Student: The target is an HTH hxlR-type domain-containing protein.

Target sequence: METDKCFLEETGMCPVEETANLIGKKWVILILRELLAGTRRFNELLRSLKEISPGVLSNRLNEMKKCGIIQRKVYAKVPLRVEYSLTEKGLDLKDTVVSMVEWWMKWK

Starting binder sequence: MSEAERVRRNAEEMIRMAREAEDEAVIDLFIEVLEDGIERASSPEVRALYADALREARRAERRFQ

Structure prediction before any mutation:
């Protein structure tokens, strides 16, 4: 409740809720994890996230791009190559992912 | 769900999204997926599903000339 009170005094929005709206959708944290390991192409993400459909992956990547946590890079080669990587904003979520891992390892 | 059923469902989704796309980029991504699917297909049935979907995605791509 201290977080809610402080947030309302500054912006009227809860930072935890805003973060959850961004990374709380299915697959987003797993995509983030993959991109923390390096630049990926669409098909590489699709194969590593075994059960995700191409349509869902496309939507999630577009949402993450619009929020500024990933970037899409198009190489003007034949054929065109599209790669996804984390922005500076996206890389700042590394500690969040690490904290999730540490929590699981402690309590599993 | 069988592999063929999963591929059919995913292909139908990609075609629908390609037909509705405002940006050719999403169609290009799906074409890459479908070409890879043809290359890696486990059976003639699965290959045909990918091939049919690829034709539809390329048809949708023609909107952007």
């Amino acid at each position: 409740m201290e977080t809610d009170k402080c947030f309302l005094e500054e912006t009227g929005m809860c930072p935890v809720e805003e973060t959850a709206n961004l990374i709380g959708k299915k697959w987003v944290i797993l995509i983030l994890r993959e991109l923390l390991a390096g630049t990926r192409r669409f098909n590489e993400l699709l194969r590593s996230l075994k059960e995700i459909s191409p349509g869902v992956l496309s939507n999630r990547l577009n949402e993450m791009k619009k929020c500024g946590i990933i970037q899409r890079k198009v190489y003007a080669k034949v054929p065109l190559r599209v790669e996804y990587s984390l922005t500076e904003k996206g890389l700042d979520l590394k500690d969040t992912v690490v904290s999730m891992v540490e929590w699981w390892m402690k309590w599993k | 769900m069988s592999e063929a059923e999963r591929v059919r469902r995913n292909a139908e989704e990609m075609i629908r999204m390609a037909r509705e796309a405002e940006d050719e980029a999403v169609i290009d991504l799906f074409i890459e997926v479908l070409e890879d699917g043809i290359e890696r297909a486990s059976s003639p049935e699965v290959r045909a599903l990918y091939a049919d979907a690829l034709r539809e995605a390329r048809r949708a791509e023609r909107r952007f000339q």

All structures and effects on binding here are computed, not measured.

How would the affinity of a variant carrying only V33L compare with the start's?

Tutor: Its predicted affinity is far lower. Val33, on the binder's second helix, rests against the target's Phe42 and Leu46. With leucine, no reliable bound arrangement emerges. Both side chains are hydrophobic, so the likely trouble is leucine's extra bulk. The start remains the parent, the best design so far, on which the next change is made.

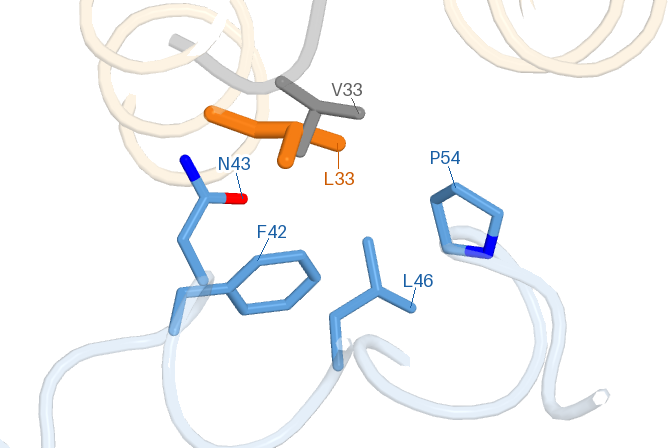
V33L beside target Phe42, Asn43, Leu46 and Pro54, with the old side chain gray, the new one orange and target residues blue. These views use one predicted model apiece and draw its polar contacts as dashes; the text goes by what most predictions agree on, which may be fewer bonds.

Student: Is F30R favourable or unfavourable for binding?

Tutor: Strongly unfavourable, by prediction, so it is dropped. Phe30, also on the second helix, lies against the target's Pro54 and Ser58, whereas the arginine variant cannot be placed with confidence. A flexible, charged side chain is probably a poor substitute for a ring covering proline's nonpolar surface.

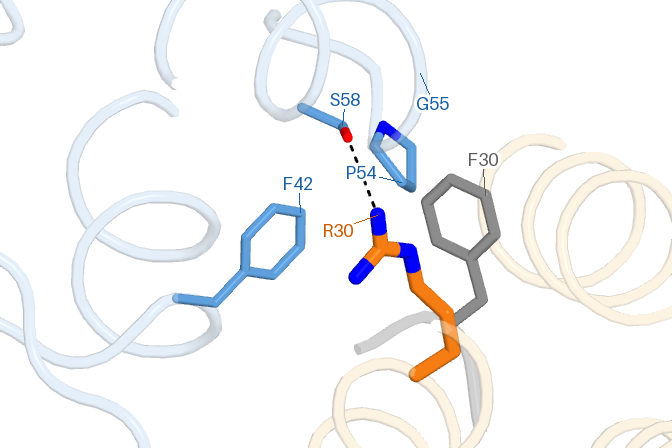
F30R with target Phe42, Pro54, Gly55 and Ser58.

Student: How does V26S change binding?

Tutor: It is predicted to erode binding, and the parent stays. Val26, on the binder's second helix, only grazes target Ser58, and serine makes no lasting contact. Binder Glu13 and Val33 gain contacts, but Phe30 loses the target's Pro54 and Ser58. Valine may help hold that ring in position.

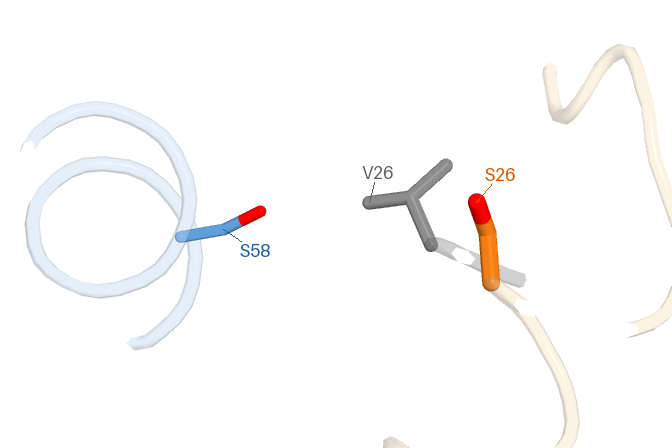
V26S near target Ser58.

Student: Should I expect A57V to boost binding?

Tutor: Yes, a boost is predicted, and this variant becomes the parent. Position 57 is on the binder's third helix, where neither residue steadily touches the target. Elsewhere, binder Glu13 gains a hydrogen bond to the backbone of target Gly55. Valine might adjust the binder's internal packing, but the contacts don't establish a cause.

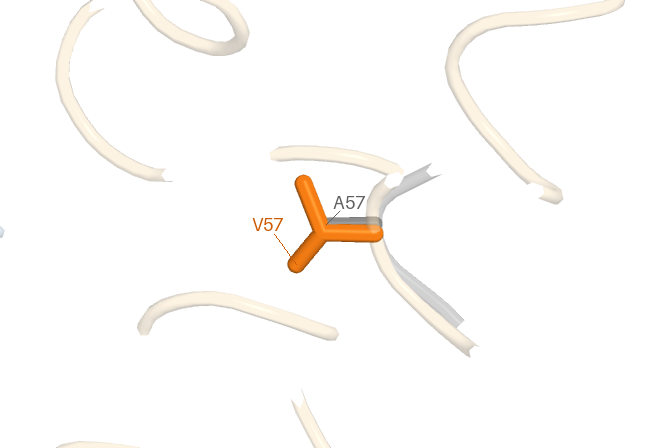
A57V, with no target residue close enough to draw.

Student: Does L29E make this a better binder?

Tutor: Yes, in the predictions it does, and the change is carried forward. Leu29, on the second helix, touches the target's Phe42 and Val82. Glutamate keeps Phe42 and both packs against and hydrogen-bonds to target Tyr84. Binder Asp23 also gains a salt bridge to target Arg72, and binder Phe30 reaches Phe42, although Glu13's new backbone bond goes. Glutamate seems to suit this site by pairing a nonpolar stem with a tip that can meet tyrosine's hydroxyl.

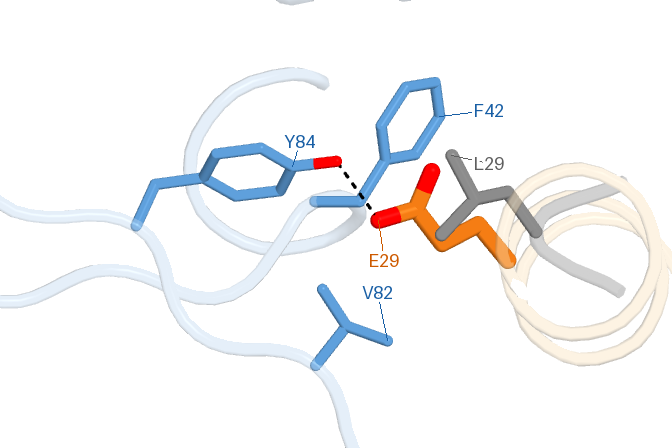
L29E with target Phe42, Val82 and Tyr84.

Student: Imagine the parent with only E29Q. How would its affinity compare?

Tutor: Predicted affinity is roughly unchanged, so Glu29 stays. Glutamine still touches target Phe42 and hydrogen-bonds to Tyr84, though it no longer packs against that tyrosine. Binder Ala25 also meets target Arg72. This suggests the hydrogen bond matters more than the negative charge.

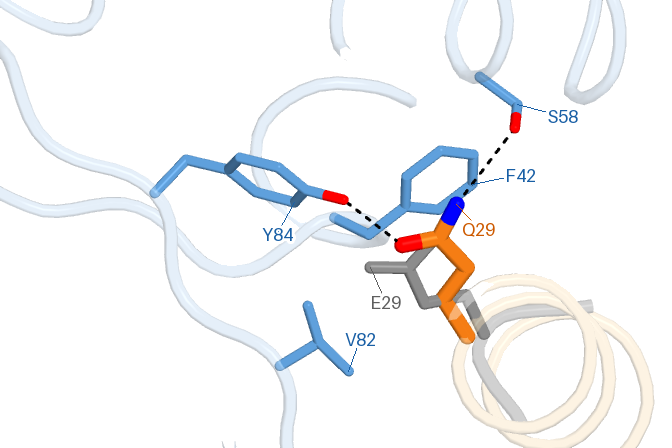
E29Q with target Phe42, Ser58, Val82 and Tyr84.

Student: Would you call D23W favourable or unfavourable?

Tutor: Very unfavourable, as modelled, and it is discarded. Asp23, in a binder loop, forms the salt bridge to target Arg72. Tryptophan gives that up and merely brushes the target's Ser58 and Asn59. Binder Ala25 and Glu29 engage Arg72 instead, while Phe30 loses target Phe42. The large ring apparently forces a rearrangement that the new contacts cannot pay for.

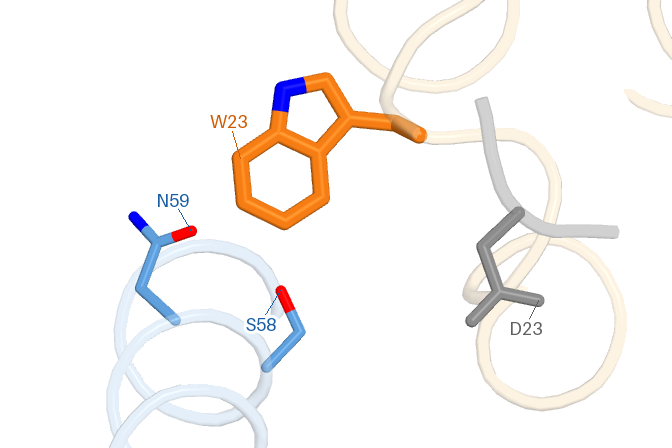
D23W near target Ser58 and Asn59, with the old binder laid onto the new pose.

Student: What does R40E do to binding?

Tutor: It leaves predicted binding as is, so it isn't adopted. Arg40, on the binder's second helix, sits near the target's similarly positive Arg47. Glutamate removes that pairing but hardly reaches Arg47. Binder Asp36 gains a hydrogen bond to target Asn43, while binder Phe30 slips off target Phe42. Perhaps the repulsion is mild, or these shifts cancel.

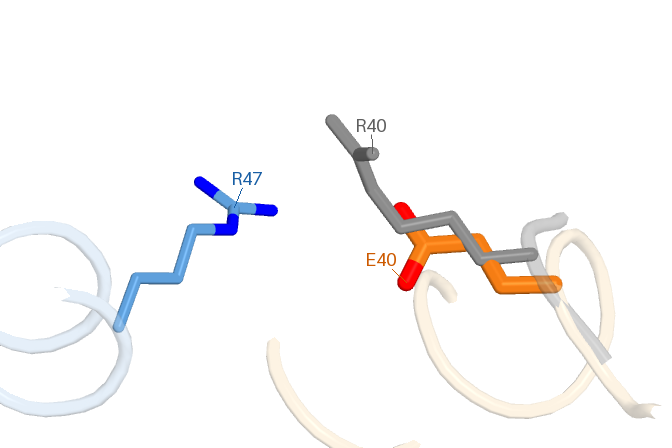
R40E near target Arg47.

Student: Is a boost likely from M14R?

Tutor: No, expect a steep decline, and the parent keeps methionine. Met14, on the binder's first helix, leans on target Pro54. With arginine there is no convincing model of the complex. As with F30R, putting a charge where a hydrophobic side chain covers this proline appears costly.

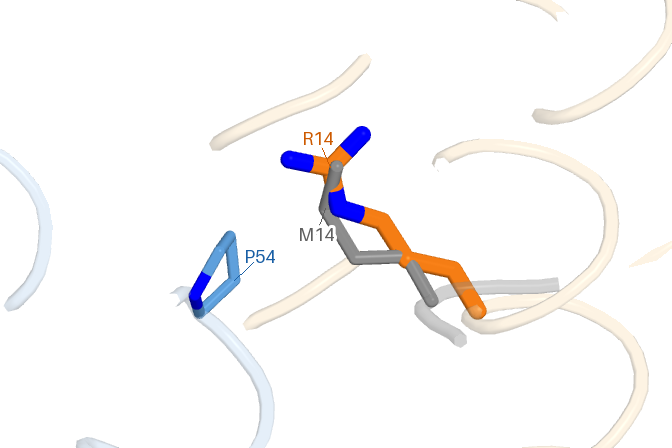
M14R beside target Pro54.

Student: Is the binder better with N10F?

Tutor: No, it is predicted to be worse, so Asn10 stays. In this parent, that first-helix residue touches target Pro54. Phenylalanine touches both Pro54 and Leu46, and binder Glu13 and Met17 also close in on the proline. However, binder Phe30 loses the target's Pro54 and Ser58, so the new ring may displace a more useful one.

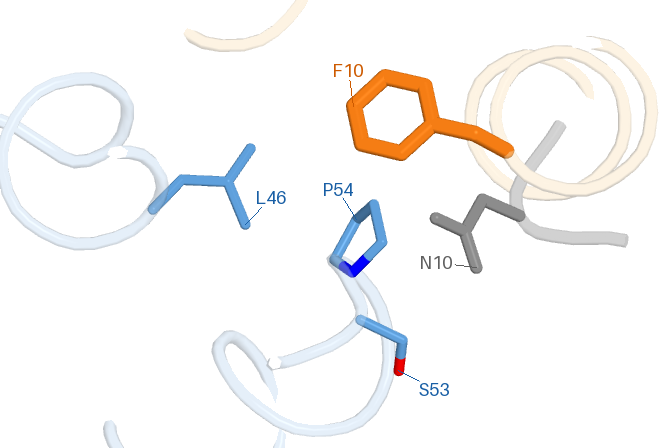
N10F with target Leu46, Ser53 and Pro54.

Student: How would affinity with E29M compare with the parent's?

Tutor: Computed affinity is lower, and the change is set aside. Methionine lies against the target's Phe42, Val82 and Tyr84, but lacks glutamate's hydrogen bond to Tyr84. The added hydrophobic contact with Val82 seems not to replace that bond.

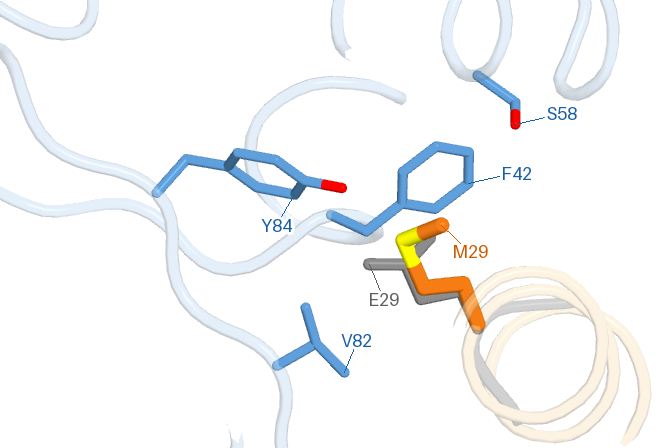
E29M with target Phe42, Ser58, Val82 and Tyr84.

Student: Is E32T favourable or unfavourable?

Tutor: Neither; it looks neutral in the predictions, and the parent is retained. Glu32, on the binder's second helix, forms a salt bridge with target Arg41 and touches Asn43. Threonine keeps only Asn43, and binder Phe30 loses target Phe42. The bridge may contribute little, as is common when water competes for the charges.

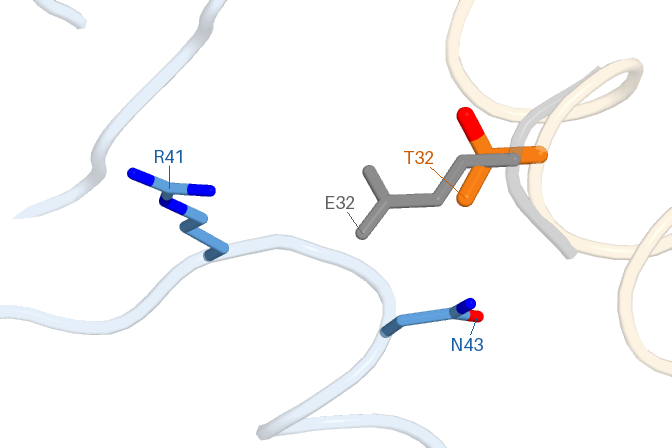
E32T with target Arg41 and Asn43.

Student: How does D28A affect binding?

Tutor: It boosts predicted binding, giving a new parent. Both aspartate and alanine at this second-helix position touch target Leu80. With alanine, binder Glu24 also reaches Leu80, and binder Val33 meets target Asn43. A small nonpolar group is plausibly a better neighbour for leucine than a carboxylate, which prefers to stay hydrated.

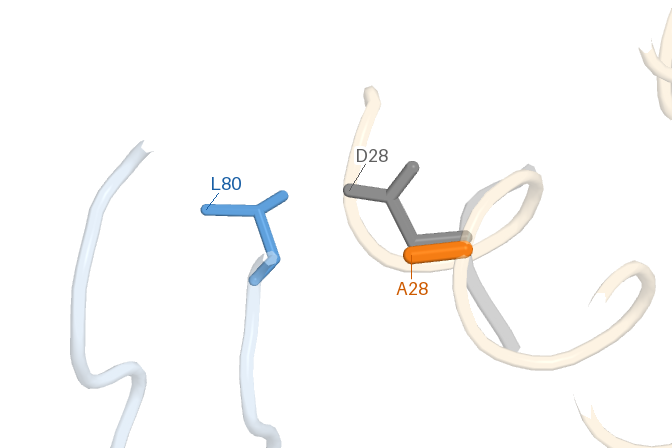
D28A beside target Leu80.

Student: Should I expect E29W to strengthen binding?

Tutor: No, expect a large drop, so it isn't kept. In this parent, Glu29 touches the target's Phe42, Val82 and Tyr84. Tryptophan keeps Phe42 and Tyr84 but loses Val82 and the hydrogen bond. It also reaches target Ser58, which binder Phe30 gives up. Crowding probably adds to the cost of the missing bond.

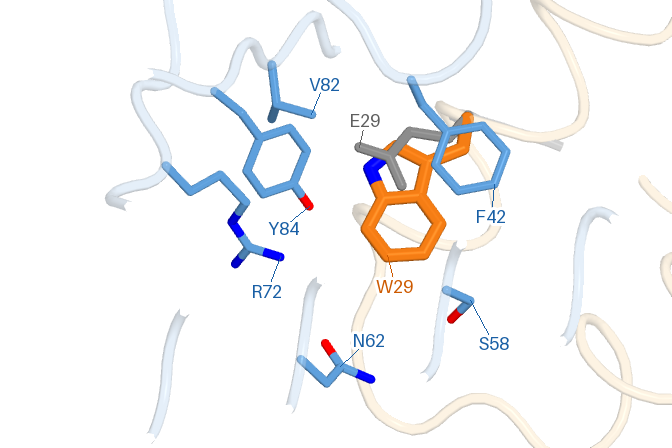
E29W with target Phe42, Ser58, Asn62, Arg72, Val82 and Tyr84.

Student: Does V33S make it a better binder?

Tutor: No, it is predicted to be about the same, so Val33 stays. Valine touches the target's Phe42, Asn43 and Leu46; serine keeps only Asn43, but hydrogen-bonds to it. Binder Arg9 picks up the target's Glu51 backbone and Ser53, while binder Phe30 leaves Pro54 and Ser58. New polar contacts may offset the lost packing. Taken with V33L on an earlier parent, this suggests the position tolerates shrinking better than growing.

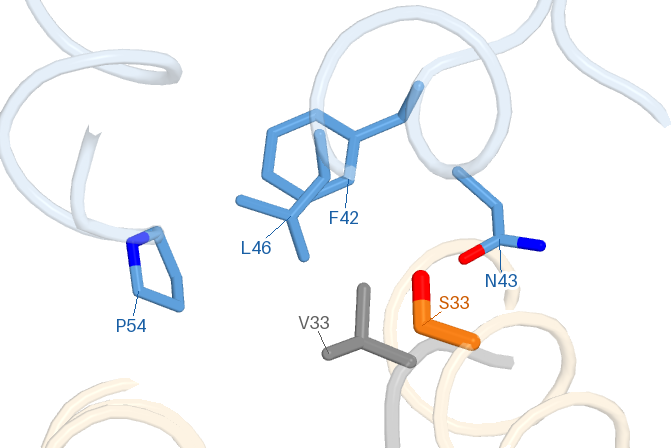
V33S with target Phe42, Asn43, Leu46 and Pro54.

Student: Suppose the only change is N10V. How does affinity compare?

Tutor: Modelled affinity is lower, and the parent stands. Binder Asn10 now touches the target's Ser53 and Pro54, while valine reaches only Pro54. Since phenylalanine also does worse, this position may prefer a modest polar side chain to a hydrophobic one.

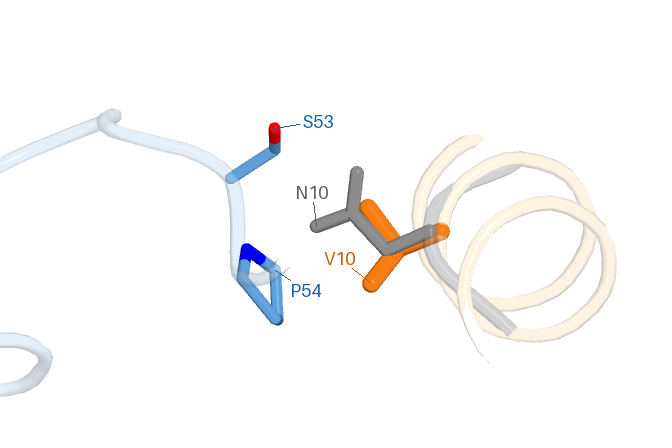
N10V with target Ser53 and Pro54.

Student: Does A25P count as favourable or unfavourable?

Tutor: Neither; the prediction is neutral, so it is not carried forward. Binder Ala25 only skims the target's Arg72, Leu80 and Val82, whereas proline settles against Arg72 and Val74. Proline is often tolerated near the beginning of a helix, here the second, but its closer contact brings no evident benefit.

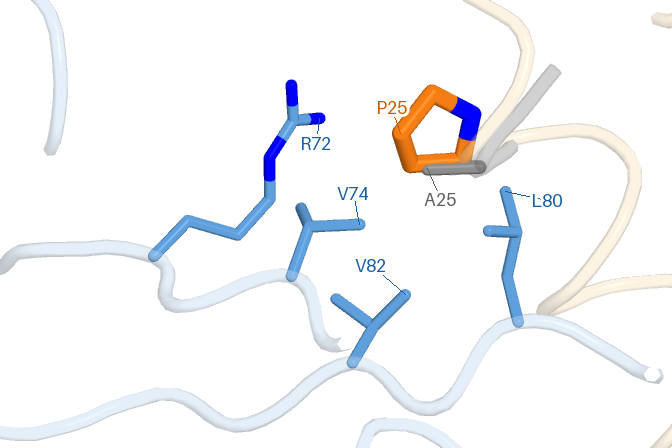
A25P with target Arg72, Val74, Leu80 and Val82.

Student: And how does E29F alter binding?

Tutor: It weakens predicted binding, so glutamate remains. Phenylalanine keeps the target's Phe42 and Val82 and adds Ser58, but loses both the packing and the hydrogen bond with Tyr84. That fits the other variants at binder position 29, where every side chain lacking this bond trails glutamate.

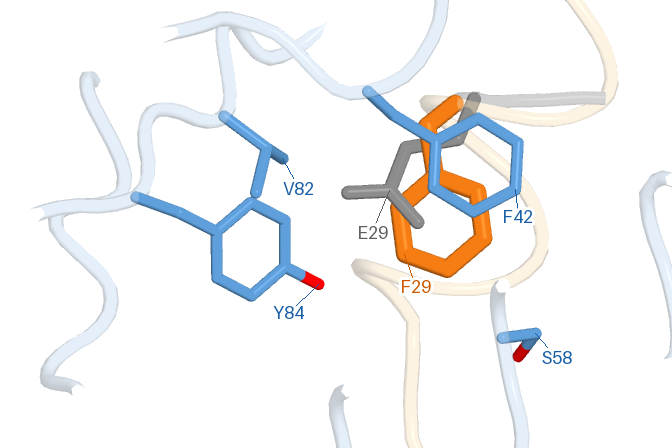
E29F with target Phe42, Ser58, Val82 and Tyr84.

Student: Which design is best overall?

Tutor: The one carrying D28A/L29E/A57V. It is predicted to bind far better than the start, with a confidently modelled interface.

Final binder sequence: MSEAERVRRNAEEMIRMAREAEDEAVIAEFIEVLEDGIERASSPEVRALYADALREVRRAERRFQ

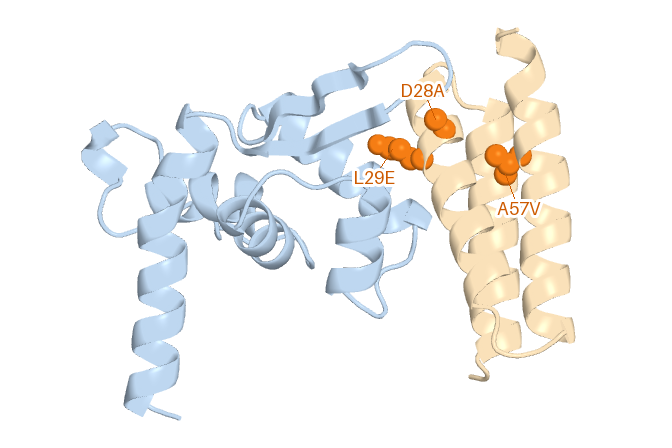
The whole final complex, with the target pale blue, the binder pale orange and the side chains of D28A/L29E/A57V as orange spheres.

Student: What does this target want from a binder?

Tutor: The predictions favour hydrophobic cover for the target's Pro54, supplied by binder Met14 and Phe30, with Phe30 also reaching target Phe42 and Ser58. At binder position 29 they favour glutamate or glutamine, which can lie against Phe42 while hydrogen-bonding to target Tyr84.

Around that centre, they prefer binder Asn10 beside the target's Ser53 and Pro54, binder Asp23 opposite target Arg72, and alanine over aspartate at binder position 28, next to target Leu80. Binder position 33 suits a compact residue, valine or serine. Valine is also favoured at binder positions 26 and 57, perhaps for indirect support. The changes at binder positions 25, 32 and 40 make little predicted difference.

On the binder, the predictions argue against arginine at 14 or 30, leucine at 33, serine at 26, tryptophan at 23, and hydrophobic replacements at 10 or 29. Extra bulk is best avoided where it would cost the hydrogen bond to target Tyr84 or disturb the packing of binder Phe30.